# Mutating a nanobody against a Cupriavidus Fis family transcriptional regulator

The target, a Fis family transcriptional regulator from Cupriavidus: MARSKRPRKQYRPKHINPGAIVDAFAARLPMAVDKQQDVSLVAHQSLTALTQGKGSDFDVGCLAVAMNLSMLLSEIGVGREYLSIAIAGQEAVMRCKARAERTGKWGLDGPGIAAIEQAIDLHDQQLEIATQAQMSAVLREMNRRKANPEHVFRVEKENA

The starting nanobody, numbered sequentially: QVQLQESGGGLVQAGGSLRLSCAASGSIFSYYDMGWYRQAPGKEREQVAGINILGDTNYADSVKGRFTISRDNDTVYLQMNSLKPEDTAVYYCAAENGGLPGLGITTRYWGQGTQVTVSS

A model of the two together, with the target as the first chain:
């Protein structure tokens, strides 16, 4: 049940329906609802796994992307008023990583669980209104920032 | 444990086609970009195709127009047409999440590889 902290919507898309430009038209729409649901499911499952002590670096990676997407979407105007919620989620993920580096165990503290719950709720609402073009733009920006290795800890995993 | 399993490699004549598959087990990769890499003996591993979480694709110039990447939830495919002897390599599936400001975590998972050999 979606409640409470719905981000402010920026606009209702204007639809143009010439058959020859369907791909350009689709870029002005949000992701398909089933895709939104798949993305949201993974974020919630990762939070649950980490809360139960059954999570791994995979789950932290999923939450990191979700929080980063939420932060970047907020920065470009999709839920701008809620940027601090996205940042608090990012900080909770970083605390989880720092704990894992000390202990070898992936888990969230109580404040981290609460922060990420709020940030996932924001993220879900942003997915409903962000266009595919906006999503592509923030994905490109994430890739651009990732190219600066001083800000990225890279982990390579082979099948065991 | 997250695992990626490639299949579909083999021996094929030049001009032929192969379809590689990569099945993910243990997790759904909705927040991960997927890709295919290849490594010929004595050469560095190179990306040949990628597909992001929105389905946008990219290709190395050497395979553009001949190879097609696609994904279906937890399975990623590489359709390879008009194969050339220089495409001979071990092909690896990979999944990678993005790293970001305030977060320094990028994890890349690799499959075991599948051999593709293109004979003259």
């Amino acid at each position: 049940m979606a409640r409470s902290k719905r981000p402010r919507k920026q606009y209702r898309p204007k639809h143009i329906n010439p058959g020859a430009i369907v791909d350009a038209f689709a870029a002005r729409l949000p992701m398909a609802v089933d895709k939104q649901q798949d993305v949201s499911l993974v974020a919630h499952q990762s939070l649950t796994a980490l809360t139960q002590g059954k999570g791994s670096d995979f789950d932290v990676g999923c939450l990191a992307v979700a929080m980063n997407l939420s932060m970047l979407l907020s920065e470009i105007g999709v839920g701008r008023e809620y940027l601090s919620i996205a940042i608090a989620g990012q900080e909770a993920v970083m605390r989880c990583k720092a704990r894992a580096e000390r202990t070898g165990k992936w888990g969230l503290d109580g404040p981290g669980i609460a922060a990420i719950e709020q940030a996932i709720d924001l993220h879900d609402q942003q997915l409903e209104i962000a266009t595919q073009a906006q999503m592509s733009a923030v994905l490109r920006e994430m890739n651009r920032r990732k190219a600066n290795p001083e800000h990225v800890f890279r982990v390579e995993k082979e099948n065991a | 444990q997250v695992q990626l399993q490639e299949s579909g490699g083999g021996l094929v004549q030049a001009g032929g086609s192969l379809r590689l598959s990569c099945a993910a087990s243990g997790s759904i990769f909705s927040y991960y970009d997927m890709g295919w890499y290849r490594q010929a003996p004595g050469k560095e591993r190179e990306q040949v195709a990628g597909i992001n979480i929105l389905g946008d694709t990219n290709y190395a110039d050497s395979v553009k127009g001949r190879f097609t990447i696609s994904r279906d939830n937890d399975t990623v495919y590489l359709q390879m047409n008009s194969l050339k002897p220089e495409d001979t390599a071990v092909y690896y599936c990979a999944a990678e999440n993005g790293g970001l400001p305030g977060l320094g975590i990028t994890t890349r998972y690799w499959g075991q590889g599948t051999q593709v050999t293109v004979s003259s």

All structures and binding outcomes here were computed, and none was measured in an assay.

## N52D/G99S/R108L/Y109S

This combination was predicted to impair binding severely. In the starting nanobody, our working design, R108 formed a salt bridge with target E156, while Y109 lay against target F58 and K157 and hydrogen-bonded to D57. Losing that ring may have hurt, but the mutant had no reliable pose, and no mutation could be singled out.

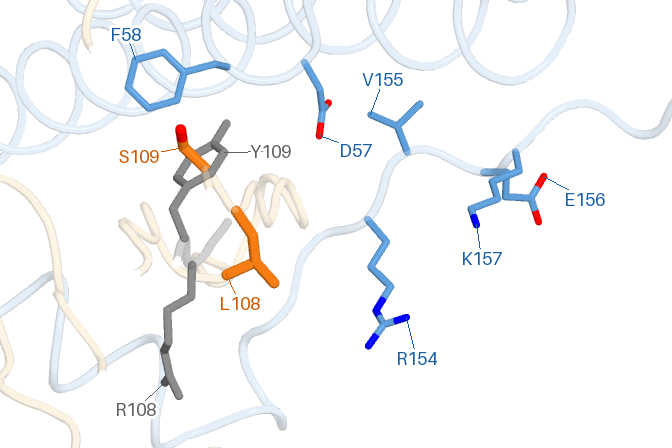
R108L/Y109S near target D57, F58 and R154–K157, with old side chains gray, new ones orange and target residues blue. Each close-up shows one of several predicted models, with close polar atoms joined by dashes; some don't hold up in repeat predictions, and the text doesn't count them.

## S27R/Y31W/G99W/L100S

These mutations were predicted to be highly damaging, leaving the binding mode unresolved. Binder Y31, in CDR1, had nestled among helical target residues including V39, V42, V65 and L69, and L100 had touched target N68 and M142. Tryptophan might crowd the first site and serine underfill the second, though neither was tested alone.

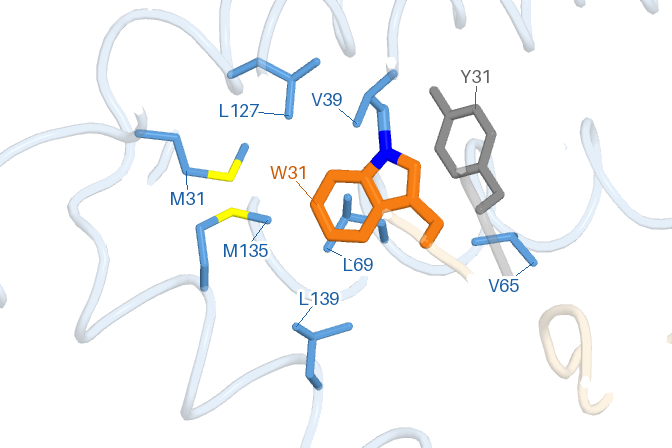
Y31W with target M31, V39, V65, L69 and M135.

## Y32S

Y32S alone was predicted to weaken binding sharply, and no convincing complex emerged. This CDR1 tyrosine had rested on target F58 and C62 and hydrogen-bonded to the F58 backbone. Serine keeps a hydroxyl, but probably lacked the necessary reach and surface.

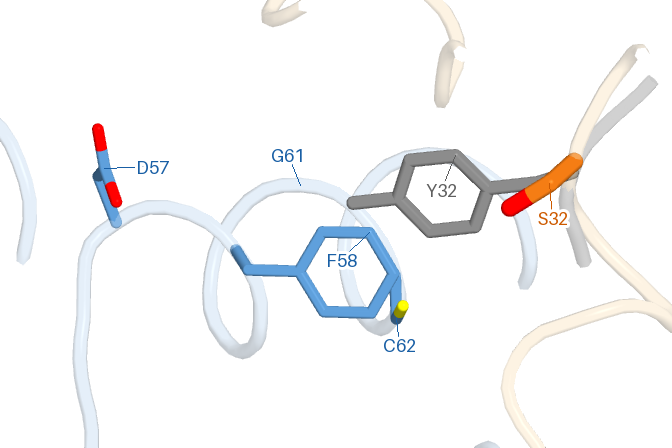
Y32S with target D57, F58, G61 and C62.

## R108S

R108S was predicted to be strongly advantageous, and became the working design. The CDR3 arginine had made backbone hydrogen bonds with target V155 and K157 and a salt bridge with E156, but it also sat near the positive R154. Serine made no persistent contact here, although later models showed the backbone bonds again. Relieving charge repulsion may have outweighed losing the salt bridge.

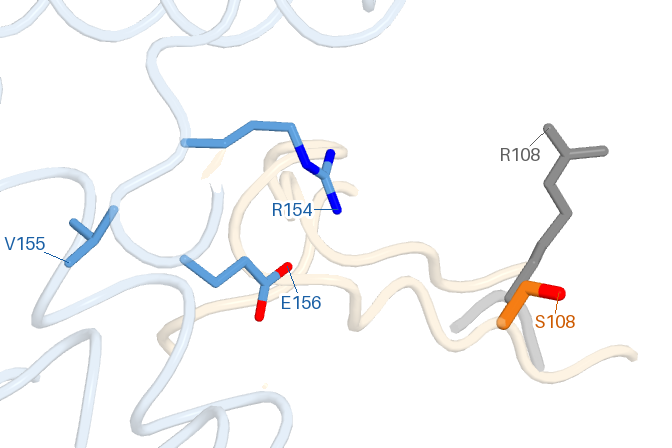
R108S with target R154, V155 and E156.

## L100I

Moving a side-chain branch with L100I was predicted to impair binding. In CDR3, leucine had fitted against target N68, M142 and R145, whereas isoleucine only grazed N68 and E156. Branching nearer the backbone apparently suited this version of the loop less well.

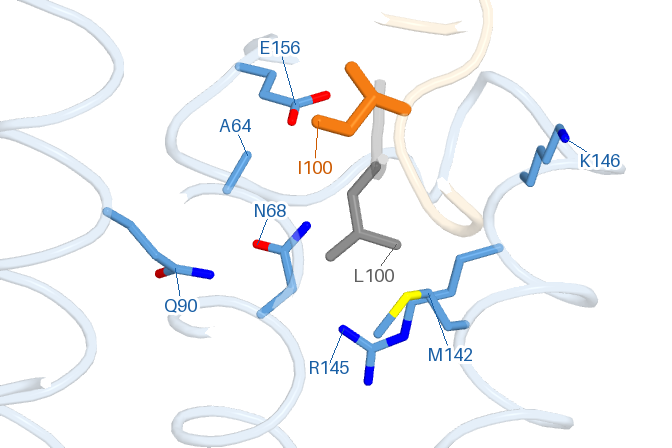
L100I with target N68, M142, R145 and E156.

## Y31L

For Y31L, the prediction was a large loss of binding, with no dependable pose. Besides filling its hydrophobic site, the binder's tyrosine had hydrogen-bonded to target H123 and the V39 backbone. Leucine offers a shorter side chain and no polar group, so it probably could not do both jobs.

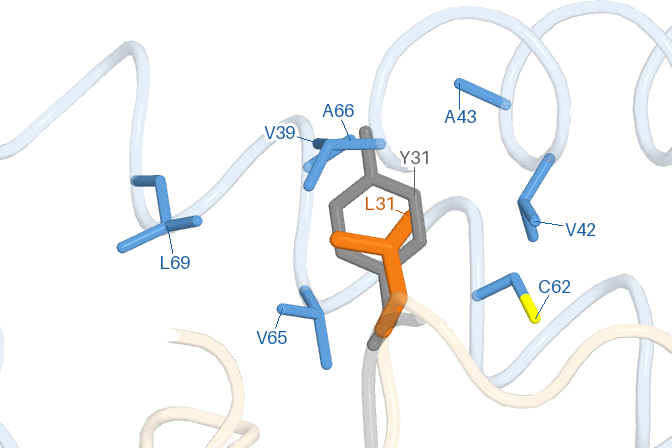
Y31L with target V39, V42, A43, C62, V65 and L69.

## T106Y

T106Y was predicted to improve binding and was carried forward. Threonine at this CDR3 position had only brushed target K146. Tyrosine lay against K146, V152 and R154, with backbone hydrogen bonds to F153 and V155. Its broad ring plausibly covered more of this target loop, offsetting a lost contact between binder L103 and target V93.

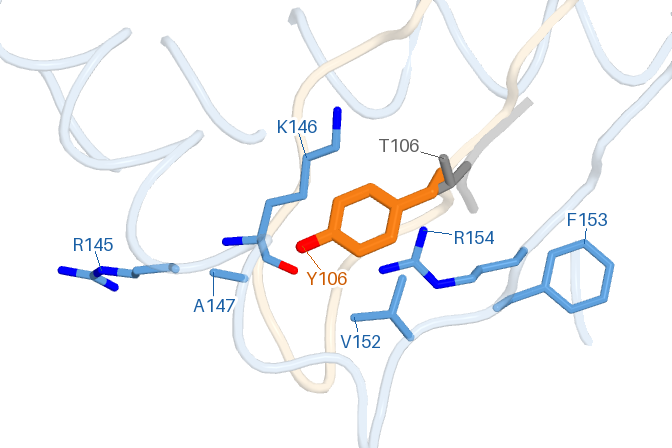
T106Y with target K146, V152, F153 and R154.

## D33A/G98K/I105M/S108R

Together, these were predicted to be very damaging. Binder positions 33 and 98 made little contact before or after. I105 had sat among target V60, A64, V93, M94, K97 and F153; methionine kept V60 and F153 but shifted toward target D57 and W106. R108 regained its salt bridge, while binder Y106 lost target K146 and Y109 lost its packing on F58. Poorer hydrophobic fit and the returning arginine were both plausible causes.

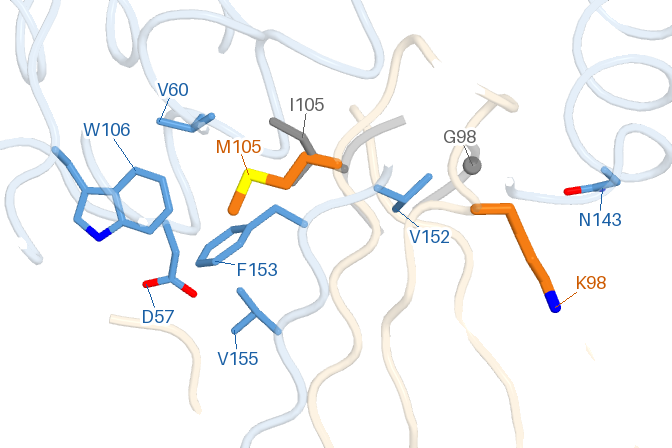
I105M/G98K with target D57, V60, W106, N143 and F153.

## I53K

Predicted binding fell steeply with I53K, and the mutant could not be placed with confidence. In CDR2, isoleucine had leaned on target L139 while its backbone hydrogen-bonded to K35. Lysine probably brought an unwelcome charge to a hydrophobic contact near another lysine.

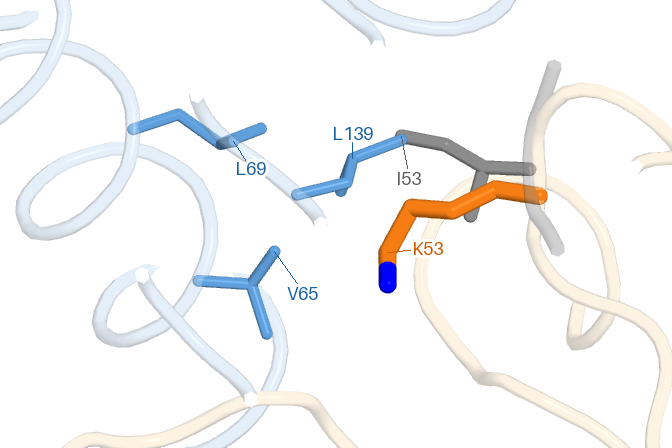
I53K with target V65, L69 and L139.

## Y31K

Y31K was predicted to be severely damaging and gave no trustworthy pose. Lysine can donate hydrogen bonds, but replacing the binder's ring among target V39, V42, A43 and V65 would likely bury a charge at considerable cost.

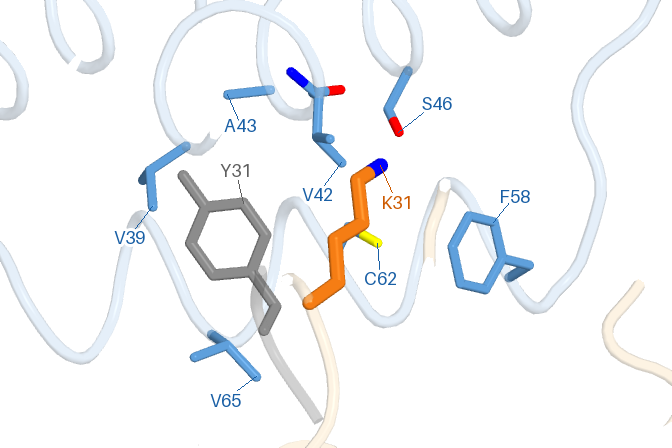
Y31K laid onto the earlier design's pose, with target V39, V42, A43, C62 and V65.

## P101I

The P101I mutant was predicted to impair binding. Proline in CDR3 had touched target R145, and isoleucine added N68 and M142. However, neighboring binder L100 lost its hold on M142 and R145. The new side chain seemed to displace its neighbor, and losing proline's rigidity may also have mattered.

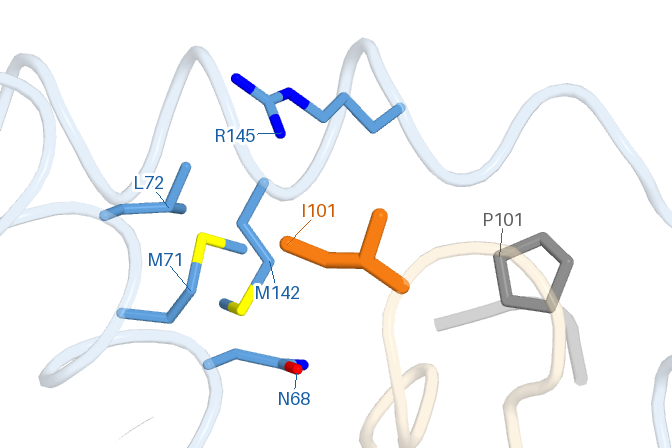
P101I with the old binder laid onto the new pose, showing target N68, M71, L72, M142 and R145.

## Y31F

Y31F was predicted to damage binding heavily, leaving no credible pose. Phenylalanine preserves the binder's ring and removes only its hydroxyl. This suggested that packing was insufficient, and that the hydrogen bonding seen with target H123 and the V39 backbone helped secure the tyrosine.

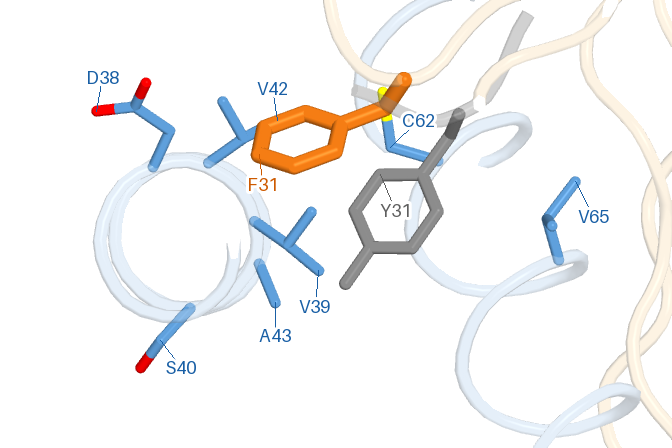
Y31F laid onto the earlier design's pose, with target V39, V42, A43, C62 and V65.

## Y31I/N97S/P101V/S108R

This set was predicted to impair binding greatly, and its placement remained uncertain. It removed the binder's Y31, shortened N97, which had hydrogen-bonded to the target G61 backbone, replaced P101 beside target R145, and restored R108. Earlier mutants made positions 31, 101 and 108 suspects, but their shares could not be separated.

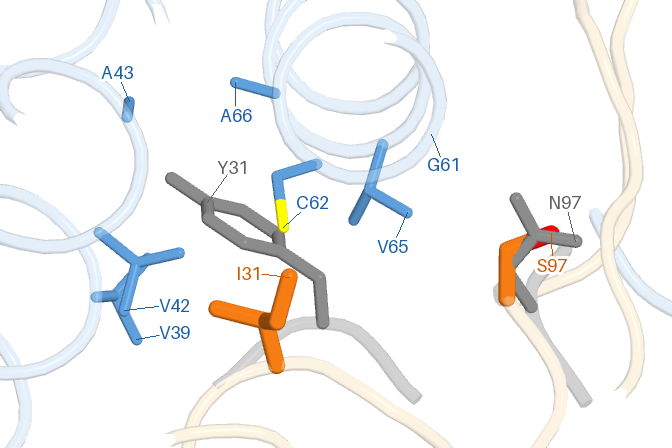
Y31I/N97S with target V39, V42, G61, C62 and V65.

## S108G

With S108G, the predicted effect was very damaging. Glycine kept the backbone hydrogen bond to target V155 but lost the one to K157, while binder T107 picked up a contact with target D57. Extra flexibility may have loosened the pairing of the backbones, so serine's benefit was apparently more than smallness.

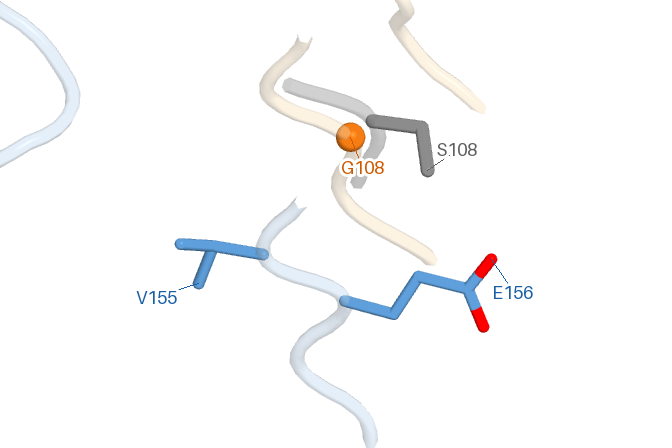
S108G with target V155 and E156.

## Y109P

A large drop in predicted binding followed Y109P, with no well-defined complex. The CDR3 tyrosine had contacted target F58 and K157 and hydrogen-bonded to D57 and the F58 backbone. Proline lacks both the aromatic ring and the hydroxyl, and could also distort the adjoining backbone pairing.

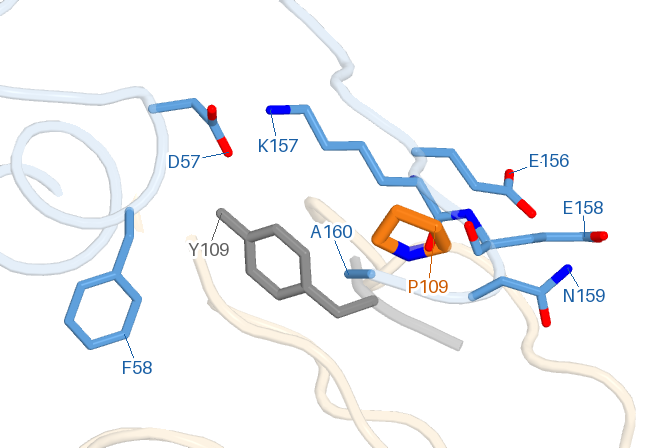
Y109P laid onto the earlier design's pose, with target D57, F58 and E156–A160.

## Y32Q/Y106R/T107G/Y109W

This mutant was predicted to be strongly damaging and yielded no reliable pose. Binder Y32 and Y109 had both rested on target F58, Y106 on K146, V152 and R154, and T107 on V155. Disturbing the rings around F58, adding positive charge near R154 or loosening the backbone could each have contributed.

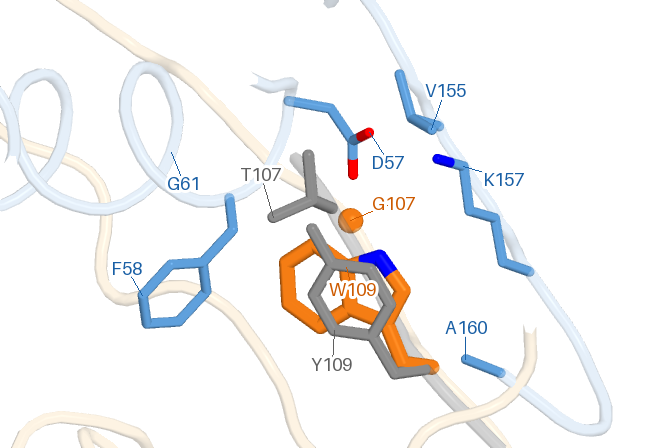
Y109W/T107G laid onto the earlier design's pose, with target D57, F58, V155 and K157.

## D33K/L100I/G102R/L103Y

The combination was predicted to be advantageous and became the working design. Binder L103 had touched target Q90; tyrosine extended to E91 and M94, hydrogen-bonding to E91 and, through its backbone, to N68. K33 made no lasting contact, and R102 only skimmed target M94, giving up glycine's backbone bond to H151. Elsewhere, binder Y31 regained target L69.

I100 now retained leucine's contacts with target N68, M142 and R145, suggesting that its fit depended on its neighbors. Y103 offered the most visible explanation for the gain, but no mutant isolated it.

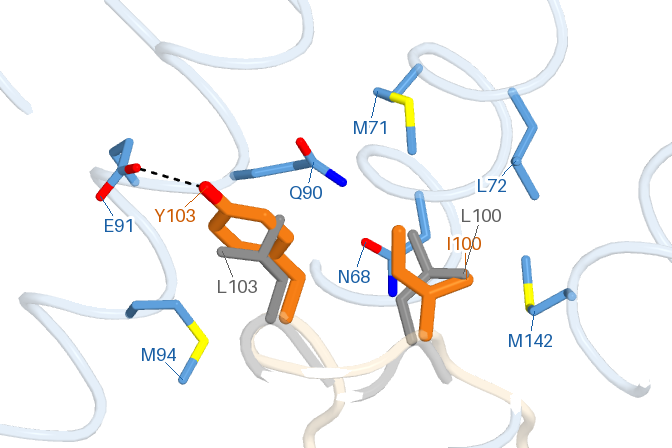
L100I/L103Y with target N68, Q90, E91, M94 and M142.

## What the predictions favor

The best design carried D33K/L100I/G102R/L103Y/T106Y/R108S. It had a confidently modelled interface and was predicted to bind far better than the starting nanobody.

Its sequence: QVQLQESGGGLVQAGGSLRLSCAASGSIFSYYKMGWYRQAPGKEREQVAGINILGDTNYADSVKGRFTISRDNDTVYLQMNSLKPEDTAVYYCAAENGGIPRYGIYTSYWGQGTQVTVSS

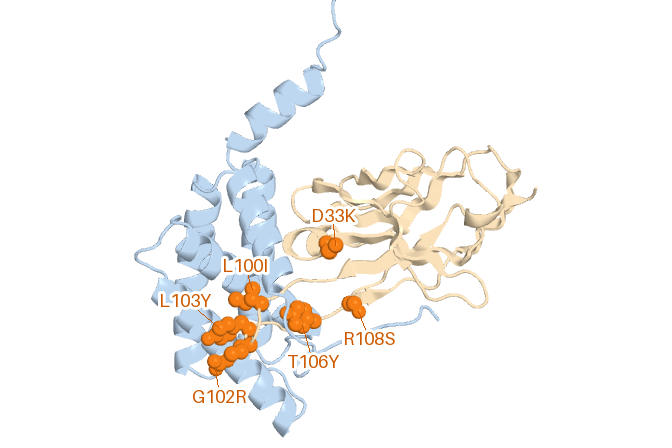
The whole final complex, with the target pale blue, the binder pale orange and side chains that differ from the start as orange spheres.

Against the target's helices, the predictions favor tyrosine at binder position 31, combining hydrophobic packing with hydrogen bonding, and tyrosines at 32 and 109 around target F58. They favor a hydrophobic residue at 53 beside target L139, and proline at 101. Binder L54, N97 and I105 also carried the modelled interface, though none was mutated alone.

Along the target's C-terminal loop, they favor tyrosine at binder position 106 and small, neutral serine at 108. Tyrosine at 103 and isoleucine at 100 were supported only in combination with D33K/G102R.

The predictions argue against losing the hydroxyl at 31, putting lysine at 31 or 53, shrinking 32 to serine, using proline at 109, or placing either arginine or glycine at 108.